Engineer: The target is phosphoglycerate mutase from Nostocales: MYFKLEKSTGTRVILLRHGESTFNALGLYQGSSDESVLTAIGRRDARITGKFLQKIAFDAAYISSLKRARETAKEIFAVMAVQPREILISDKLRENDLPIWQGLAFAYVRATFPEAYQVWKQRPHEFYIQIDGETKFYPALDLYQRVQEFWQEVLPKHLGQTLLVIAHGGTNRALISTALGISPAFYHCWQQSNCGISVLNFADGSLGSAKLEAMNLNHHLSWEREGRRRVFKRKVSQRFTLRGAEV

The starting minibinder is: MSEAIIKLIEQIIKLEERIKFNKKLLKKAEKSPKPHSIFGKERIKALKDQIKEEKKEAEKAMKKLKKELKKE

A model of the two together, with the target as the first chain:
Amino acid sequence: MYFKLEKSTGTRVILLRHGESTFNALGLYQGSSDESVLTAIGRRDARITGKFLQKIAFDAAYISSLKRARETAKEIFAVMAVQPREILISDKLRENDLPIWQGLAFAYVRATFPEAYQVWKQRPHEFYIQIDGETKFYPALDLYQRVQEFWQEVLPKHLGQTLLVIAHGGTNRALISTALGISPAFYHCWQQSNCGISVLNFADGSLGSAKLEAMNLNHHLSWEREGRRRVFKRKVSQRFTLRGAEV
Amino acid sequence: MSEAIIKLIEQIIKLEERIKFNKKLLKKAEKSPKPHSIFGKERIKALKDQIKEEKKEAEKAMKKLKKELKKE
Repeated sequence: MYFKLEKSTGTRVILLRHGESTFNALGLYQGSSDESVLTAIGRRDARITGKFLQKIAFDAAYISSLKRARETAKEIFAVMAVQPREILISDKLRENDLPIWQGLAFAYVRATFPEAYQVWKQRPHEFYIQIDGETKFYPALDLYQRVQEFWQEVLPKHLGQTLLVIAHGGTNRALISTALGISPAFYHCWQQSNCGISVLNFADGSLGSAKLEAMNLNHHLSWEREGRRRVFKRKVSQRFTLRGAEV
Repeated sequence: MSEAIIKLIEQIIKLEERIKFNKKLLKKAEKSPKPHSIFGKERIKALKDQIKEEKKEAEKAMKKLKKELKKE
């Protein structure tokens, strides 16, 4: 099964969230941490996604500099019939940076820092981390500024072309929001699964002409997800197979 | 194997892996340029506290697992 792009004269951007990472599987905040790498499932899903996209002739691919995104790209390109004409790494596509919470469990943060958590969830544009006495870092505002700069740099170079972007859940939310003129206050309103695909079309190639043509396409993974449940149960059983055995 | 036993095993594995990564991040935070700044202290404390809580949770889950295995 292959992804079919409908005919268009505009600039088309395929937004992909990286495959499952170790921190995804563990329910940990990742941010900019390269300790989070693809799981075996994440690598397999990336290869399935690469086969799903393989008939598209991408003019360029832009990849987040974080390891989990670069690993996803490696697996995708290994199975694609036609390589993108250009492959570029961009620091502007890095995930939402949450340095105080990186490595902490979602449940732990919610329970231990309930007021900060509520600001992050309800008013993400107001959430900040105190770096030093007078310096505040605003993760959502930083991310939106970086992705706005990404659009301003990239769109003029690719009028009428088809691009692949491999990034993160938060980054793809911000890319969609900035393209559509939606406030960072709504940052948490969209979700994209690992190896999920969203599609933007810029009718005249300018930022102001964006339309969201698809959000979080992931049906290309459905059959493989059932197989993964069986494999996971077998691995768990193998580690603890013998009743009374100390595995 | 019952579903209850499988879920306890999954929980224990998950907690053990979380502790592994948290210990790595704690070492990095302790070696950061400003570990005694407001940010550095809060970061280190949060990682230490989470590791402590995860160890307690893993011990409780292991005790529950042993009880469930005796039933079967």

All structures and binding effects here are computed, not measured.

In the first trial, does R43Q/Q50N reduce the binder's affinity for the target?

Analyst: Yes, predicted affinity drops sharply. Both swaps sit in binder helix 2. R43 hydrogen-bonds to the backbone of target loop residues P99, I100 and Q102, and Q50 to that of target G103 and A105. The variant has no reliable pose, so neither swap can be singled out. The starting design remains the running best.

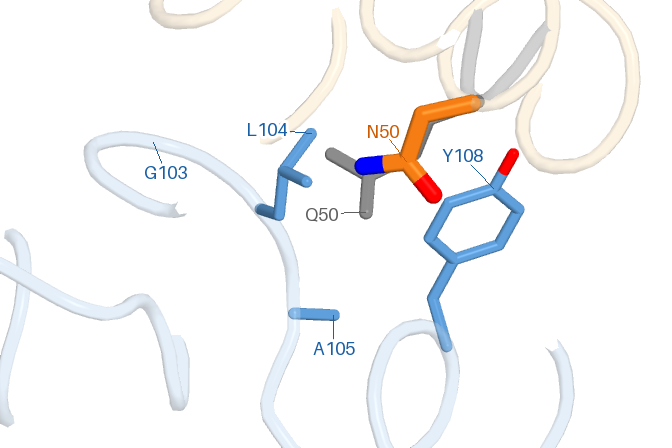
Q50N is overlaid on the earlier pose, with the old side chain gray, the new one orange, and target G103, L104, A105 and Y108 blue. Here and below, any dashes link polar atoms that lie close in one sampled model; some don't hold up in repeat predictions, and the text doesn't count them.

Engineer: Tell me if E42K/R43E compromises binding.

Analyst: Yes, predicted binding is severely compromised. Binder E42 and R43 both rest against target I100, and reversing their charges leaves no dependable pose. Arginine can donate hydrogen bonds to backbone carbonyls and glutamate cannot, which may account for part of the loss.

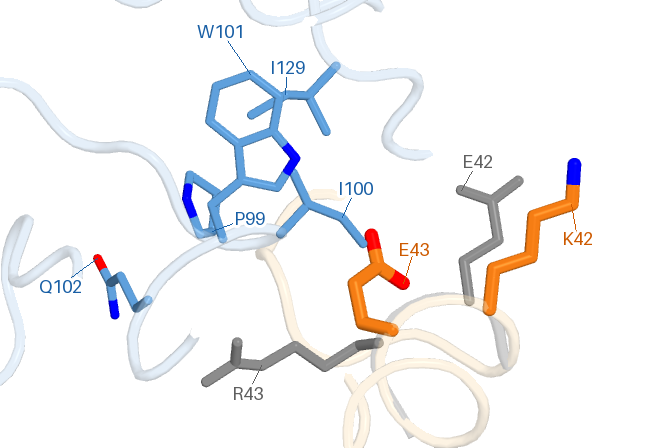
E42K/R43E is overlaid on the earlier pose beside target P99, I100, W101, Q102 and I129.

Engineer: I need a binder at least as good as the running best. Does I6L/N22Q clear that bar?

Analyst: Yes, it is predicted to surpass it by far, and becomes the running best. In binder helix 1, position 6 makes no lasting target contact before or after. Q22 keeps the hydrogen bond N22 makes to the target's G103 backbone, while binder Q50 loses its own bond there. Glutamine's longer reach may suit position 22, but the contacts don't explain so large a gain.

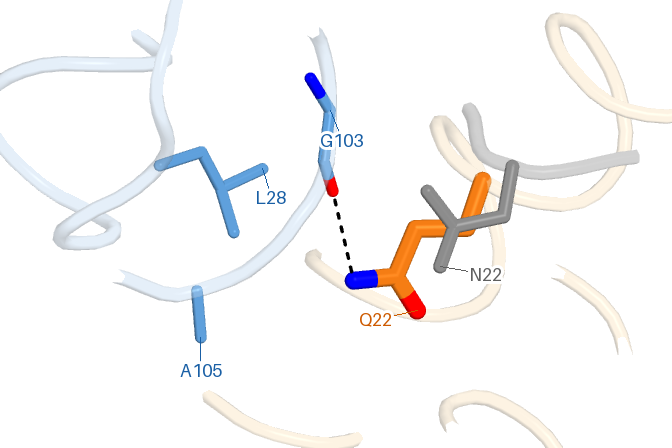
N22Q is shown with target L28, G103 and A105.

Engineer: Does R18L/R43Y reduce affinity?

Analyst: Yes, modelled affinity falls steeply. In the running best, R18 on helix 1 lies against target L26 and L28 and hydrogen-bonds to the L26 backbone. The variant cannot be placed with confidence. Tyrosine probably cannot reproduce binder R43's bonds to the target loop, though either swap could contribute.

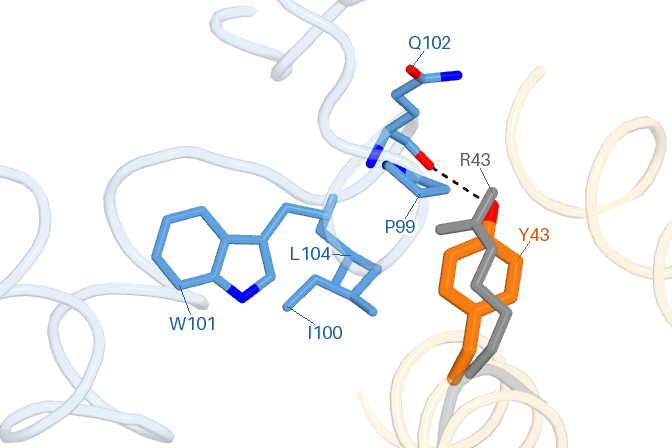
R43Y is shown with target P99, I100, W101, Q102 and L104.

Engineer: Tell me if I13V/E54D compromises binding.

Analyst: Yes, binding is predicted to weaken. On binder helix 1, I13 packs against target R239, and on helix 2, E54 grazes target A105. Neither shorter replacement keeps a steady contact, suggesting that reach matters at one or both sites. Binder R18 also loses its bond to target L26, although binder E42 gains contact with target I100.

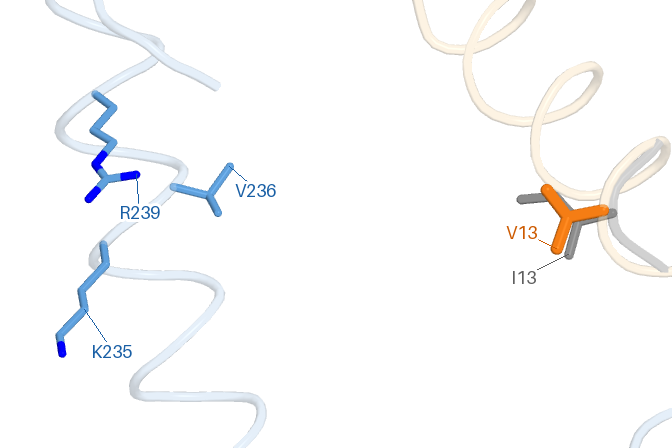
I13V is shown with target K235, V236 and R239.

Engineer: Does E10D/Q50N at least match the running best?

Analyst: Yes, it surpasses it in predicted binding and is carried forward. Binder D10 keeps the contact with target F232. N50 still meets target L104 and Y108 and bonds to the A105 backbone, but no longer packs against A105. Binder I12 and I13 gain contact with target F240, and binder D49 with target Y108. The shorter side chains may let the helices settle closer. This also points to R43Q as the likelier problem in the first trial.

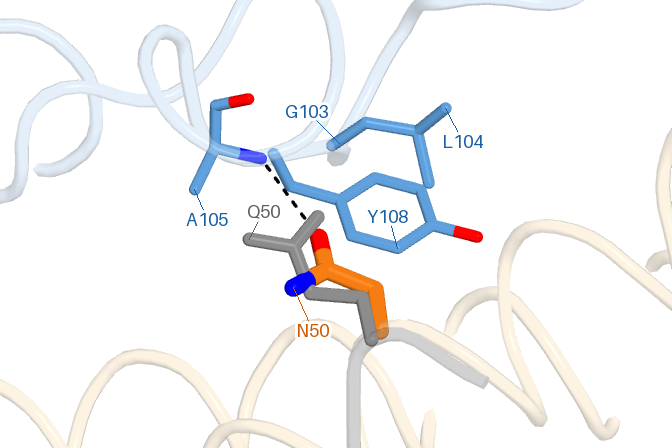
Q50N is shown with target G103, L104, A105 and Y108.

Engineer: Does F21Y/N50E lower affinity?

Analyst: Yes, computed affinity decreases. On binder helix 1, Y21 keeps phenylalanine's contacts with target T22, F23 and L26 and adds E35. Binder E50 keeps the bond to target A105 and also packs there, but binder D49 loses target Y108. A longer residue at 50 may hold its neighbour away, or the tyrosine hydroxyl may be costly to bury.

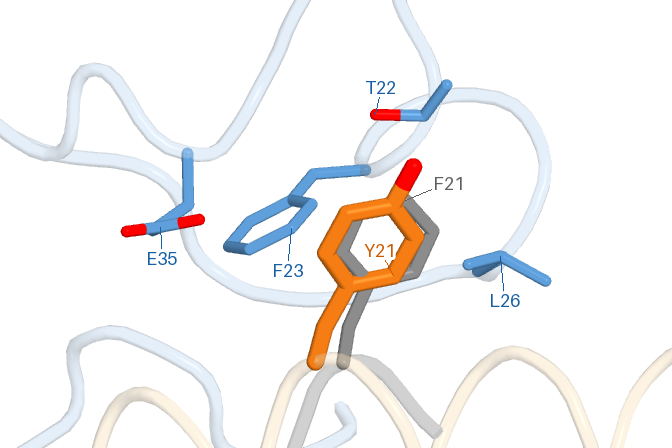
F21Y is shown with target T22, F23, L26 and E35.

Engineer: Tell me if E17Q/E42L compromises binding.

Analyst: No, predicted binding is about the same, and the running best stays. On binder helix 1, Q17 touches target L26 as E17 does, so the charge seems dispensable. Binder L42 only brushes target I100. Binder I9 loses target V236 and F240, and binder D10 loses F232, with little apparent net cost.

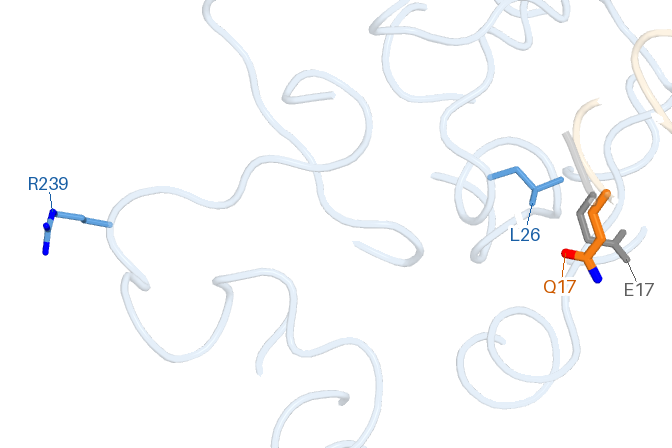
E17Q is shown with target L26 and R239.

Engineer: I need to match the running best or beat it. Does E42H/E54K manage that?

Analyst: No, it is predicted to fall far short, with no trustworthy pose. The binder's glutamates make modest contacts, E42 with target I100 and E54 only faintly with A105, which don't explain such a loss. Making helix 2 more positive might be unfavorable.

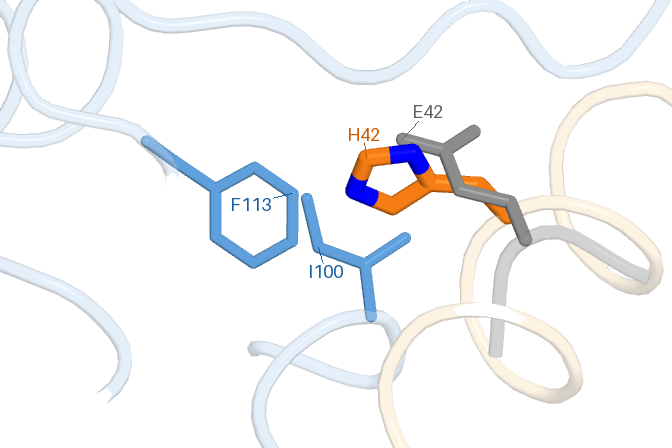
E42H is shown with target I100 and F113.

Engineer: Does E3D/R18D reduce affinity?

Analyst: Yes, expected affinity drops greatly, and no reliable pose emerges. Binder E3, early in helix 1, hardly reaches target K233, so suspicion falls on position 18. A short, charged aspartate is probably a poor substitute for arginine's long stem against target L26 and L28.

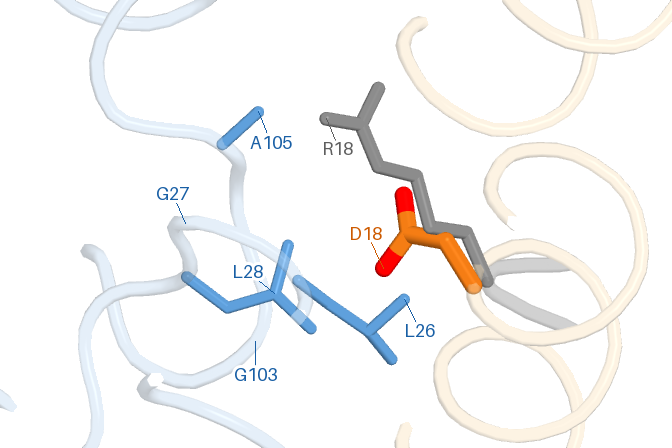
R18D is shown with target L26, G27, L28, G103 and A105.

Engineer: Tell me if R18Q/Q22G compromises binding.

Analyst: Yes, modelled binding suffers heavily. Binder Q18 retains the packing against target L26 and L28 and the bond to L26, but G22 loses the bond to target G103. Binder E16 also loses a salt bridge to target R243, while binder E53 gains target Y108. Glycine removes a side chain and tends to loosen helices, so it is the likelier cause, though not an isolated one.

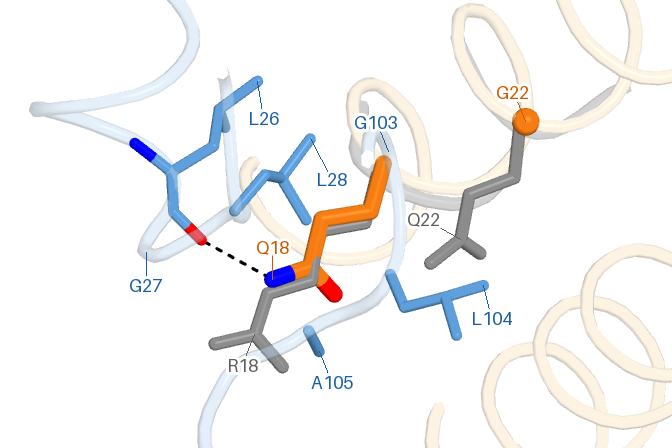
R18Q/Q22G is shown with target L26, L28, G103, L104 and A105.

Engineer: Does I9A/I13F clear the bar set by the running best?

Analyst: Yes, it roughly matches it in the predictions, without replacing it. Binder A9 keeps target V236 but loses F240, and F13 gives up isoleucine's contacts with target V236, R239 and F240. Binder I12 loses F240 too, and binder E16 its salt bridge to target R243. Packing against this target helix may contribute relatively little.

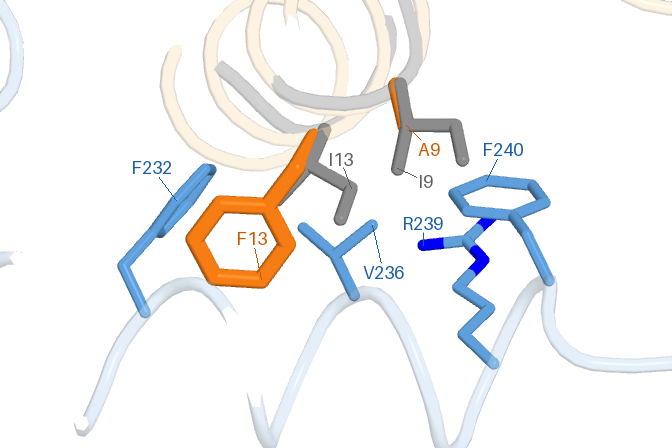
I9A/I13F is shown with target F232, V236, R239 and F240.

Engineer: Does E42M/N50Q weaken affinity?

Analyst: Yes, predicted affinity declines. Binder M42 still rests on target I100. Q50 keeps the bond to target A105 and packs there again, while binder D49 loses target Y108 and binder E16 loses its bridge to target R243. The echo of N50E suggests that position 50 suits a shorter side chain, although each comparison includes another swap.

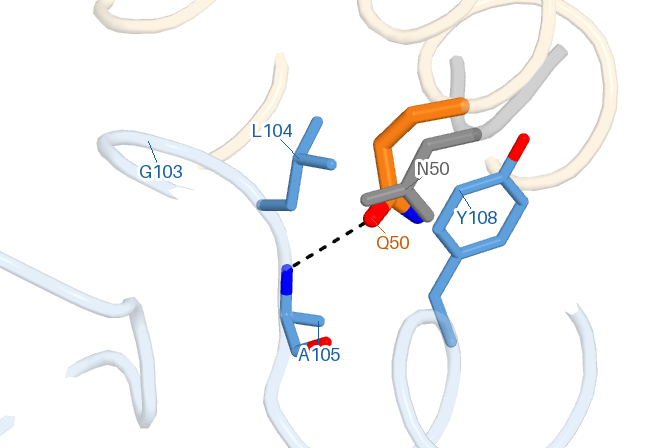
N50Q is shown with target G103, L104, A105 and Y108.

Engineer: Tell me if R18M/F39A compromises binding.

Analyst: It doesn't; it strengthens predicted binding and becomes the running best. Binder M18 loses the backbone bond but still packs against target L26 and L28, which suit a long, nonpolar chain. On binder helix 2, F39 covers target P99, I100, I129 and I131, whereas A39 touches only I131. Binder A39 and I38 now both form backbone-to-backbone hydrogen bonds with I131, while I38 meets target Q130 and binder S37 meets target D132.

Removing the ring may let the backbones approach, outweighing the loss of binder R43's bond to target P99 and binder I12's contact with target F240. Neither swap is tested alone.

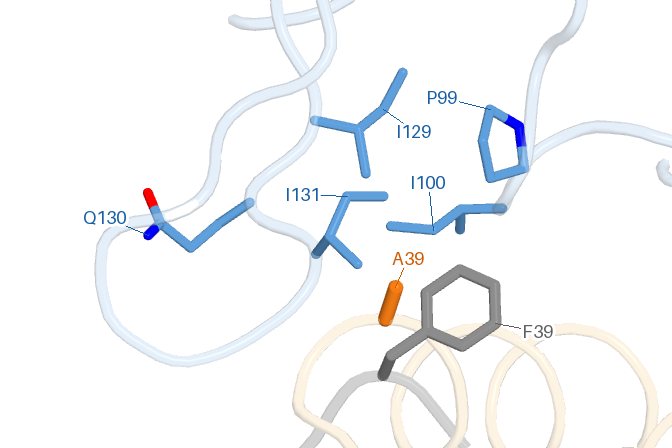
F39A is shown with target P99, I100, I129, Q130 and I131.

Engineer: I need something no worse than the running best. Does K24Y/R43L qualify?

Analyst: No, its predicted binding falls far short, and its pose is uncertain. Binder K24, on helix 1, only skims target E35, whereas binder R43 bonds to the backbone of target I100 and Q102. Leucine's side chain cannot make those bonds, which is the likelier explanation.

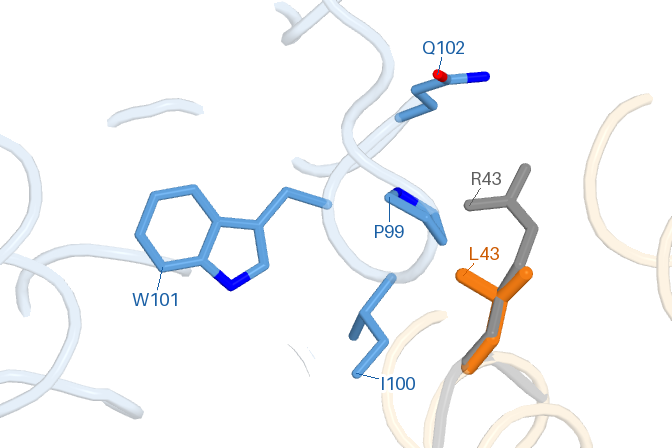
R43L is overlaid on the earlier pose beside target P99, I100, W101 and Q102.

Engineer: Which design is best overall?

Analyst: The one carrying I6L/E10D/R18M/N22Q/F39A/Q50N. It is predicted to bind far better than the start, with a confidently modelled interface.

Its sequence is: MSEAILKLIDQIIKLEEMIKFQKKLLKKAEKSPKPHSIAGKERIKALKDNIKEEKKEAEKAMKKLKKELKKE

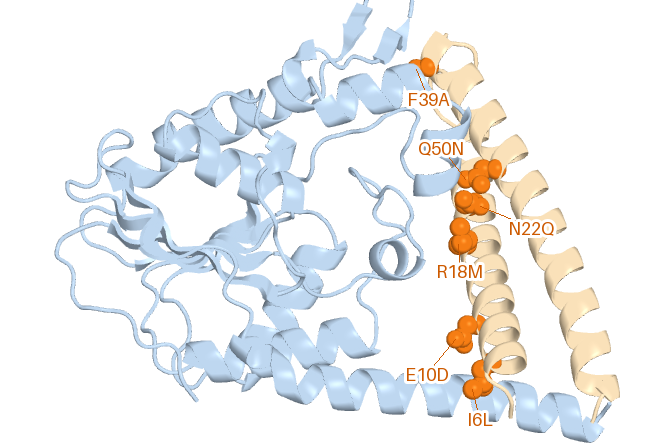
The final complex shows the target in pale blue and the binder in pale orange, with side chains that differ from the start as orange spheres.

Engineer: What does this target want from a binder?

Analyst: The predictions favor hydrogen bonds to the target's backbone: binder R43 to I100 and Q102, glutamine at 22 to G103, and a short asparagine at 50 to A105. They also favor a small residue at 39, where the binder's backbone meets target I131. Around these bonds, a long side chain such as methionine at 18 covers target L26 and L28, and binder F21 lies against target T22, F23 and L26. Binder positions 9, 13 and 17 appear more tolerant, although the variant with valine at 13 fares worse.

The clearest thing to avoid is replacing binder R43, since every variant lacking it is predicted to bind far worse. The predictions also disfavor aspartate at 18, glycine at 22, longer residues at 50, and E42H/E54K together. Because every trial pairs its swaps, each preference for a single position remains an inference.